# Substitutions in a nanobody against a MerR family regulator

The target is a MerR family transcriptional regulator from Nonomuraea muscovyensis.

Target sequence: MEQVADQLGTATEIARALHGLCANLTPAMIRGYAHRGHMVNRGHDKTGRPLYRVGDVLDLLIEKIAG

Starting nanobody, numbered sequentially along the chain: QVQLQESGGGLEQPGGSLRLSCATSGVISSFNLVGWYRQAPGKQRELVATFISGVGIHYADFVEGRFTISRDNAKNTVYLQMNGLRPEDTAVYYCHAYDNGGGYGPPENYWGQGTQVTVSS

Predicted structure:
């Protein structure tokens, strides 16, 4: 339960879940990270939207915050 | 101005354990991130473990279940229980807190002075 890193979500779901940490994080930024090869999609939901690993987004975001 | 003070570092043998403590002058439940980073000589500082307000706990992949972050809100103290220590865990461990300002001010990062952990090879 305490391990959020392995959870999957769409770009929109992750941006909303991480809003308190980074209000400026948008779904477009998350999709952009994947497009530029900074992370990979981890499958698709039932409507065909890409899923991303929360931990991959967190790693990038925390590096920006603490770097 | 938030102050962070680490303690509990030391010298251990491989497979050994240490418990790090970080006393904070702020309310730890109010930080957006509060946790631990480490920096080995010649390497970049890297996340070990952090609480993320409203989300949960995040560990770096290299932790591999060996370390456990915890906190005591009444004492404003964050802990890192380190088990199964390996020589590659040798580093200075820093307590870190991040306050995004919540619309009231600029984002702030706070760092402790660090505590040395050395695991003999």

All structures and binding effects here are computed, not measured.

## Tyrosine in place of His58, leucine in place of Gly105

The binder's His58 touches target Leu58 and hydrogen-bonds to target Asp59, while Gly105 has no lasting contact. Is this candidate better, worse or tied?

Better, by prediction, and it becomes the working design. Tyr58 keeps both contacts, adds target Ala5, Gly55 and Ile62, and hydrogen-bonds to Gly55's backbone. The backbones of binder Ile57 and Tyr59 gain hydrogen bonds to target Val4 and Gln3, respectively. Leu105 finds no partner, so the larger ring probably matters more, though neither substitution is isolated.

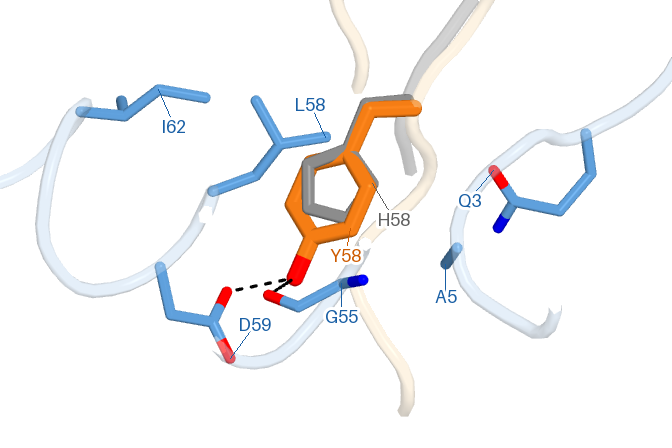
Tyrosine (orange) in place of His58 (gray), with target Gln3, Ala5, Gly55, Leu58, Asp59 and Ile62 (blue). The close-ups each come from a single predicted structure, whose polar contacts are dashed; some don't hold up in repeat predictions, and the text doesn't count them.

## Lysine in place of Leu33, tyrosine in place of Phe51, phenylalanine in place of Ile52

Leu33 rests against target Leu21 and Ile65, Phe51 against target Met1, and Ile52 against target Leu21 and Leu58. Do these substitutions help or harm?

They harm predicted binding severely, leaving no reliable pose. Charge and extra bulk may both suit this nonpolar patch poorly.

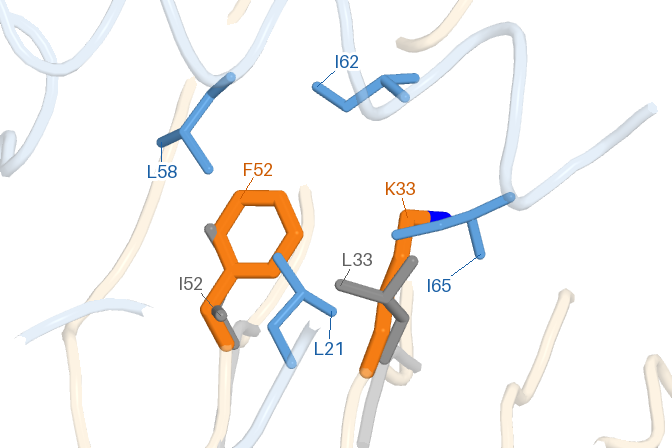
Phenylalanine in place of Ile52 and lysine in place of Leu33, with target Leu21, Leu58, Ile62 and Ile65.

## Asparagine in place of Tyr59

Tyr59 lies against target Gln3 and hydrogen-bonds to it through its own backbone. Does asparagine improve the binder?

Apparently not: modelled binding worsens. Asn59 only grazes Gln3, and binder Ile57 loses its backbone bond to target Val4. The ring may steady this stretch of the binder.

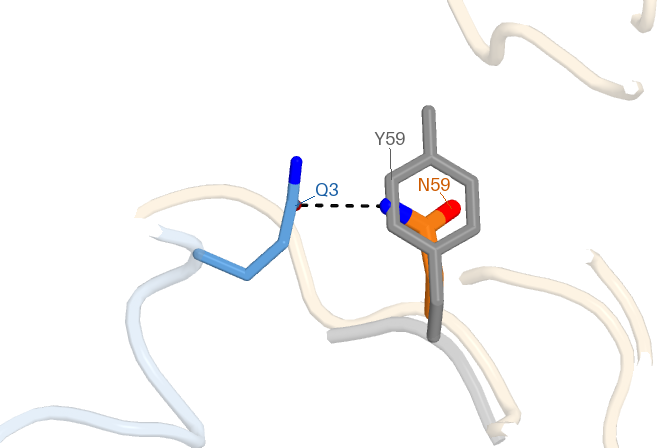
Asparagine in place of Tyr59, with target Gln3.

## Phenylalanine in place of Tyr58, glycine in place of Tyr104

Tyr58 hydrogen-bonds to target Gly55 and Asp59, whereas Tyr104 has no stable partner. Is this pair worth keeping?

No, predicted binding declines. Phe58 preserves the ring's packing but, lacking a hydroxyl, loses the hydrogen bonds, which is the likeliest cause.

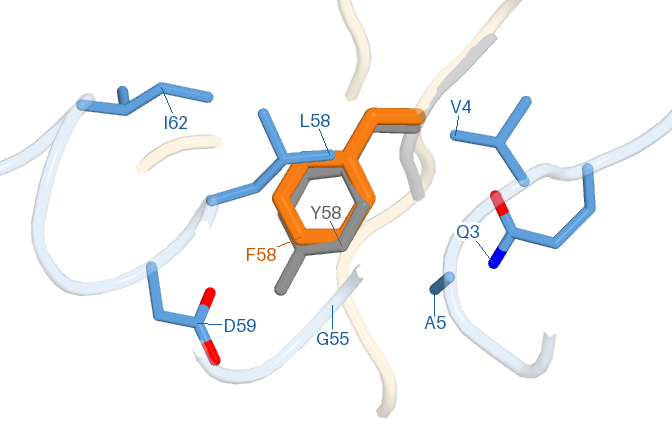
Phenylalanine in place of Tyr58, with target Ala5, Gly55, Leu58, Asp59 and Ile62.

## Threonine in place of Ile57, serine in place of Tyr98, glycine in place of Asn109

Ile57 contacts target Met1 and Val4, Tyr98 covers target Leu21 and Ile65, and Asn109 hydrogen-bonds to Ile65's backbone. Is binding enhanced?

No, it is predicted to fall sharply, and the binder's placement becomes uncertain. Losing Tyr98's broad ring is one plausible cause.

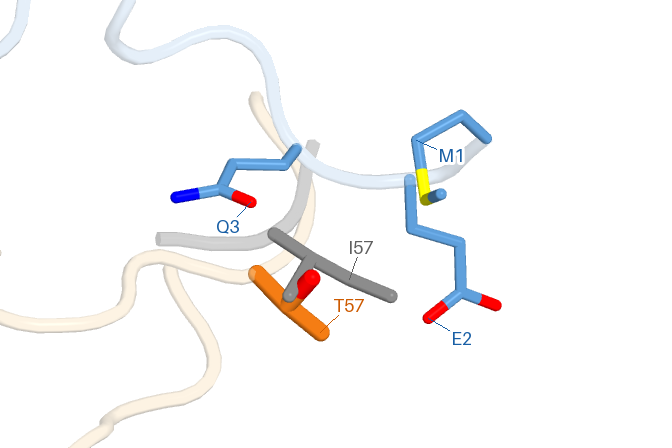
Threonine in place of Ile57, with target Met1, Glu2 and Gln3.

## Proline in place of Gly103, glycine in place of Tyr104

Both residues sit in the binder's CDR3 loop, without consistent target contact. Better, worse or a tie?

A predicted tie, so neither is kept. The replacements also go unpartnered, and binder Ile52 loses contact with target Leu21 at no evident cost.

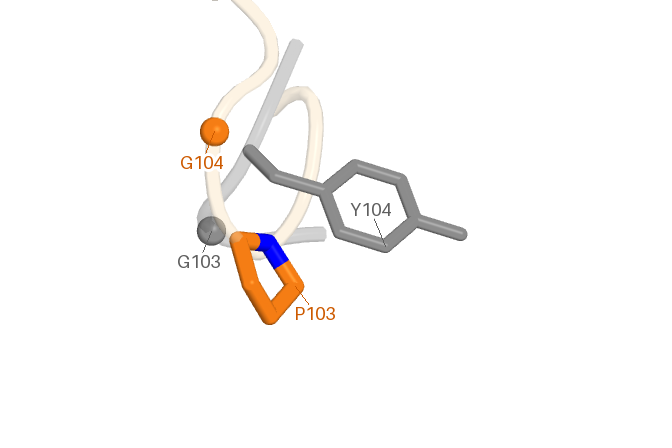
Proline in place of Gly103 and glycine in place of Tyr104, with no target residue nearby.

## Valine in place of Ile52, aspartate in place of Gly54, proline in place of Ile57

In CDR2, Ile52 meets target Leu21 and Leu58, Gly54 has no regular partner, and Ile57 touches target Met1 and pairs backbones with target Val4. Does the trio help or harm?

It helps predicted binding and enters the working design. Val52 holds both leucines, Asp54 brushes target Ala17 and Gly20, and binder Asn32 gains target Leu21. Yet Pro57, with no backbone hydrogen to donate, makes no lasting contact. Binder Leu47 also leaves target Ile62, Val55 leaves target Leu18, and Asp61 loses its salt bridge to target Arg53. The contacts do not explain the gain.

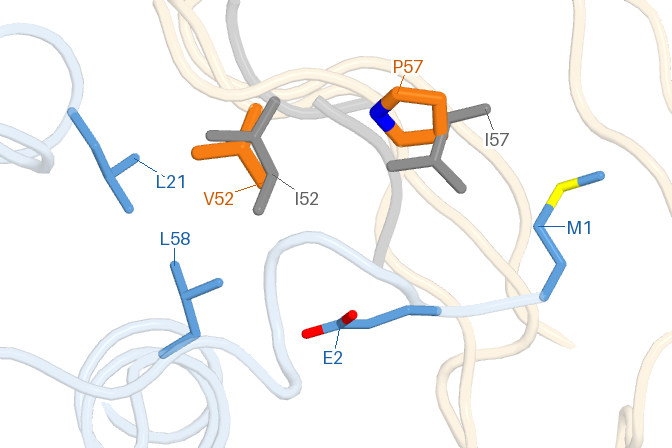
Valine in place of Ile52 and proline in place of Ile57, with target Met1, Glu2, Leu21 and Leu58.

## Isoleucine in place of Val52, histidine in place of Tyr58

Val52 touches target Leu21 and Leu58, and Tyr58 spans target Ala5, Gly55, Leu58, Asp59 and Ile62. Does restoring the original residues improve the binder?

It seems not, as computed binding weakens. Ile52 matches valine's contacts, but His58 reaches only target Leu58 and Asp59, suggesting that the smaller ring is responsible.

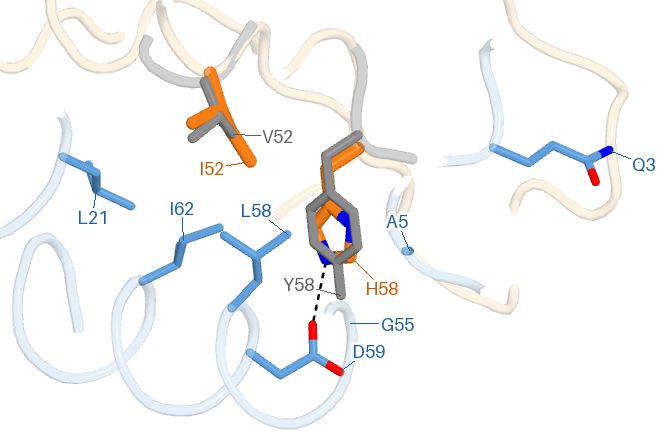
Histidine in place of Tyr58 and isoleucine in place of Val52, with target Ala5, Leu21, Gly55, Leu58, Asp59 and Ile62.

## Threonine in place of Ser53

Ser53 hydrogen-bonds to the backbone of target Leu21. Is threonine worth adopting?

Yes, predicted binding improves, and it joins the working design. Thr53 trades that bond for packing against target Gly20 and Leu21, and binder Leu47 regains target Ile62. The added methyl group probably suits this nonpolar spot.

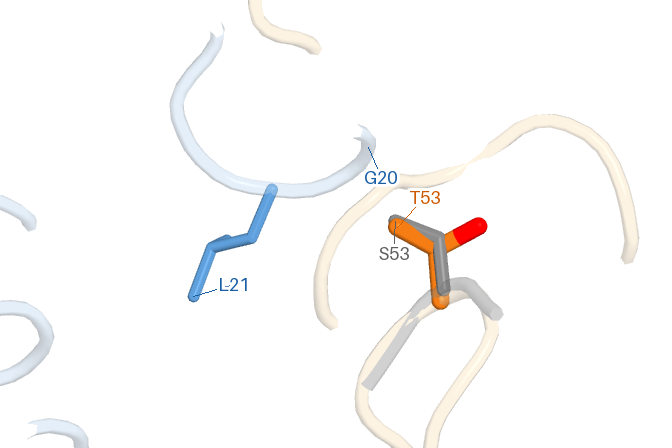
Threonine in place of Ser53, with target Gly20 and Leu21.

## Serine in place of Asn32, leucine in place of Asn109

These asparagines hydrogen-bond to the target backbone at Gly20 and Ile65, respectively, and Asn32 also touches target Leu21. Does replacing them enhance binding?

No, modelled binding is diminished. Ser32 retains Leu21, while Leu109 merely skims target Ile65 and Ala66. Both hydrogen bonds vanish, which likely explains the decline.

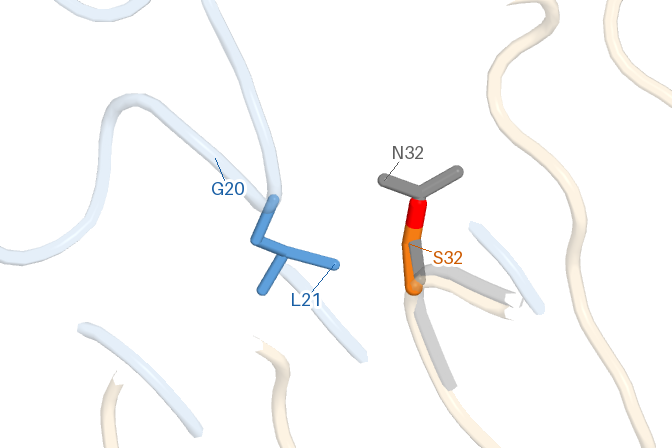
Serine in place of Asn32, with target Gly20 and Leu21.

## Asparagine in place of Tyr59, alongside Pro57

Tyr59 now only brushes target Gln3. Is asparagine better, worse or tied here?

Tied, by prediction, so Tyr59 stays. Asn59 gains packing and a backbone hydrogen bond with Gln3. Perhaps the earlier penalty disappears because the bond to target Val4 is already gone.

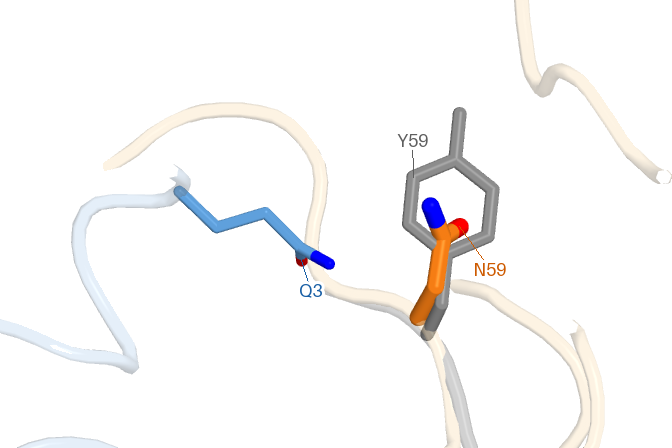
Asparagine in place of Tyr59, with target Gln3.

## Isoleucine in place of Val52, asparagine in place of Asp54, aspartate in place of Tyr104

Val52 contacts target Leu21 and Leu58, Asp54 grazes target Ala17 and Gly20, and Tyr104 has no firm contact. Help or harm?

Considerable harm is predicted. Ile52 keeps both leucines, but neither Asn54 nor Asp104 engages. Binder Thr53 loses target Gly20 and Leu21, and Leu33 loses target Ile62, suggesting that the loops sit differently.

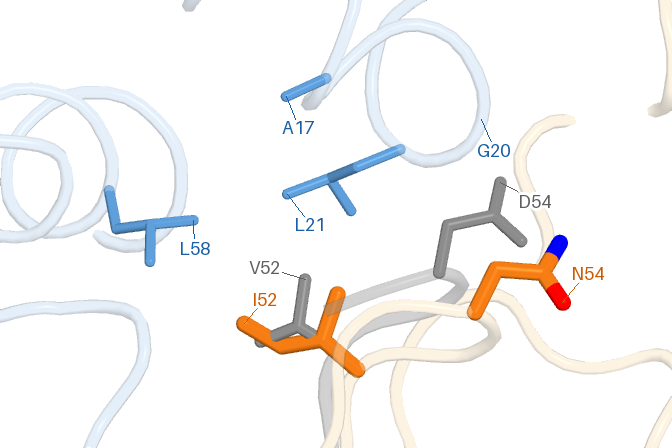
Isoleucine in place of Val52 and asparagine in place of Asp54, with target Ala17, Gly20, Leu21 and Leu58.

## Leucine in place of Ile28, proline in place of Gly103

Neither loop residue holds on to the target. Is the binder improved?

Apparently not: expected binding is about the same, and the pair is dropped. The replacements likewise stay out of the interface.

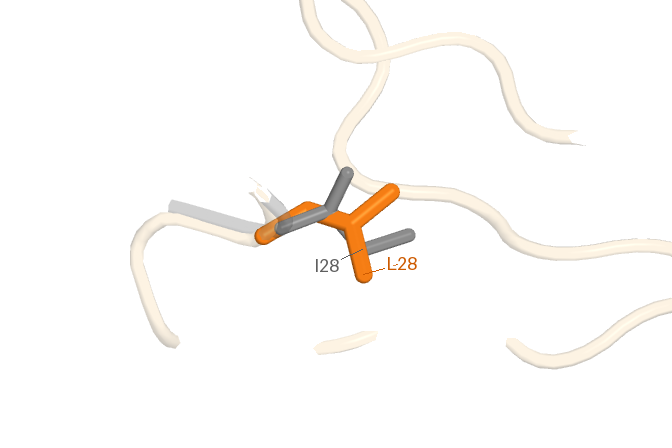
Leucine in place of Ile28, with no target residue nearby.

## Histidine in place of Asn32, aspartate in place of Leu33, valine in place of Thr53

Asn32 and Thr53 meet target Gly20 and Leu21, while Leu33 nestles among target Leu21, Ile62 and Ile65. Is this candidate worth keeping?

No, predicted binding drops steeply, with no dependable pose. Burying aspartate's charge among nonpolar side chains is a likely problem, though the other substitutions may contribute.

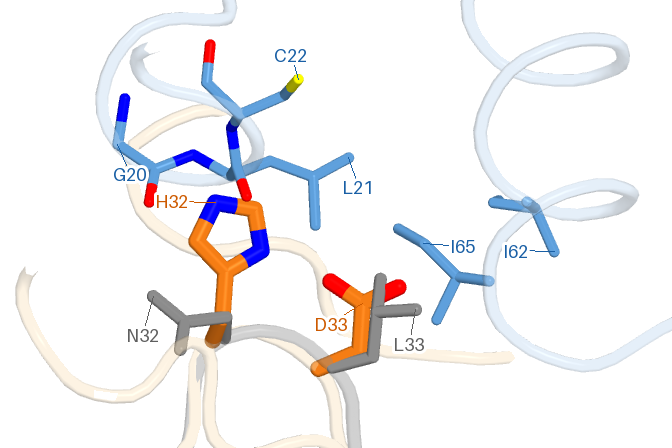
Aspartate in place of Leu33 and histidine in place of Asn32, overlaid on the earlier pose, with target Gly20, Leu21, Cys22, Ile62 and Ile65.

## Proline in place of Thr50, serine in place of Thr53, asparagine in place of Tyr58

Thr50 grazes target Ile62, Thr53 touches target Gly20 and Leu21, and Tyr58's partners include target Leu58 and Ile62. Is binding enhanced?

No, computed binding is greatly diminished. Pro50 meets target Ile62, and Asn58 hydrogen-bonds to target Arg53, Gly55 and Asp59 but misses target Leu58 and Ile62. Ser53 disengages, Leu33 loses target Ile65, and Tyr37 loses target Ala66. Extra hydrogen bonding apparently cannot replace that packing.

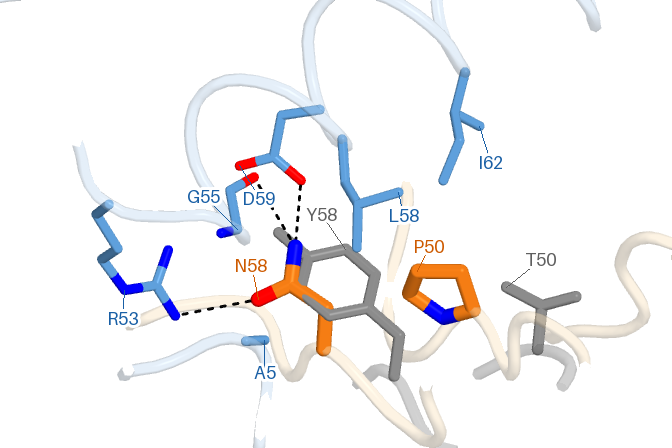
Asparagine in place of Tyr58 and proline in place of Thr50, with target Ala5, Arg53, Gly55, Leu58, Asp59 and Ile62.

## Phenylalanine in place of Leu33, lysine in place of Val55, phenylalanine in place of Tyr59

Leu33 contacts target Leu21, Ile62 and Ile65, Val55 touches target Val4, and Tyr59 skims target Gln3. Better, worse or tied?

Far worse, by prediction, with no trustworthy placement. A bulky ring at 33 or a charge beside target Val4 could be responsible.

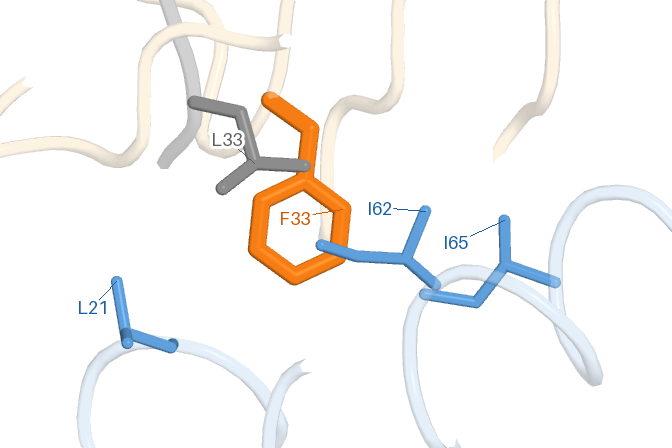
Phenylalanine in place of Leu33, with target Leu21, Ile62 and Ile65.

## Proline in place of Gly103

Gly103 has no persistent target contact. Does proline alone help or harm?

Neither, in the prediction, so glycine stays. Pro103 finds no partner either, and stiffening this spot seems unimportant.

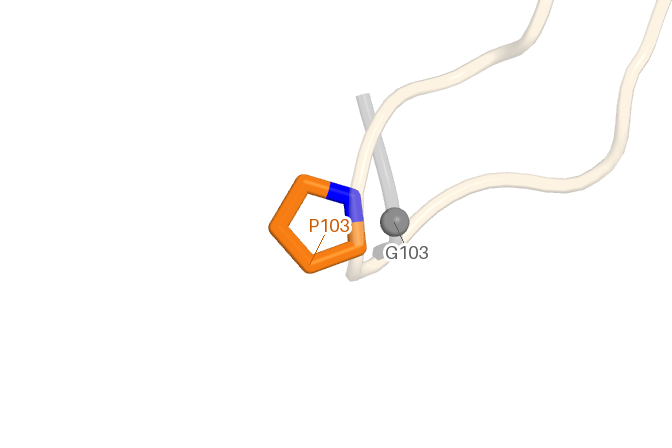
Proline in place of Gly103, with no target residue nearby.

## Serine in place of Thr50, aspartate in place of Tyr58

Thr50 lightly touches target Ile62, while Tyr58 combines nonpolar packing with hydrogen bonds to target Gly55 and Asp59. Does this pair improve the binder?

It appears not: predicted binding is much weaker and the pose unresolved. Aspartate lacks the ring and may repel target Asp59.

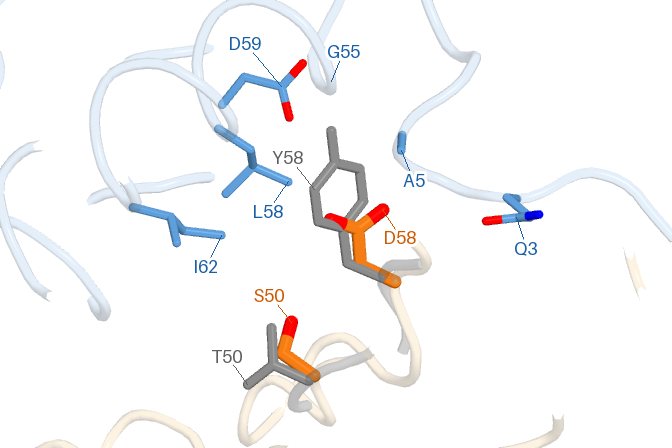
Aspartate in place of Tyr58 and serine in place of Thr50, overlaid on the earlier pose, with target Ala5, Gly55, Leu58, Asp59 and Ile62.

## What this target wants from a binder

The best design carries Val52, Thr53, Asp54, Pro57, Tyr58 and Leu105. It is predicted to bind far better than the start, with a confidently modelled interface.

Final sequence: QVQLQESGGGLEQPGGSLRLSCATSGVISSFNLVGWYRQAPGKQRELVATFVTDVGPYYADFVEGRFTISRDNAKNTVYLQMNGLRPEDTAVYYCHAYDNGGGYLPPENYWGQGTQVTVSS

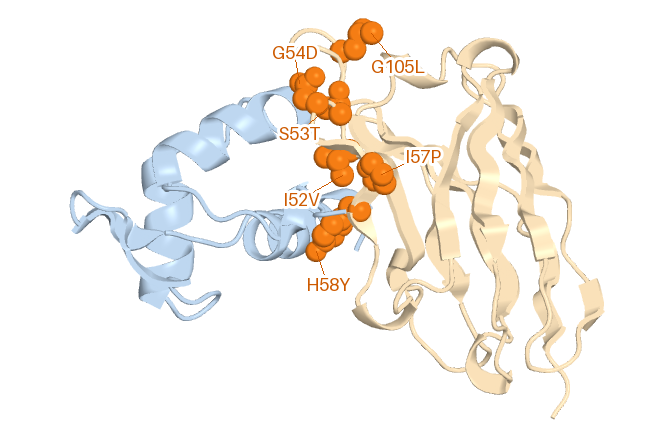
The final complex, with the target pale blue, the binder pale orange and substituted side chains as orange spheres.

The predictions favor nonpolar cover over target Leu21, Leu58, Ile62 and Ile65, supplied by binder Leu33, Leu47, Val52 and Tyr98. Binder Tyr37 and Val55 extend it to target Ala66 and Val4. At binder position 58 they favor tyrosine, whose ring packs while its hydroxyl can hydrogen-bond, and at 53 threonine over serine. Binder asparagines 32, 100 and 109 provide hydrogen bonds to the target backbone.

The predictions argue against charge or extra bulk at binder position 33, smaller side chains at 58 or 98, and replacing Asn32 and Asn109, though all these warnings come from combined substitutions. Changes at binder positions 28 and 103, outside the interface, bring no expected benefit.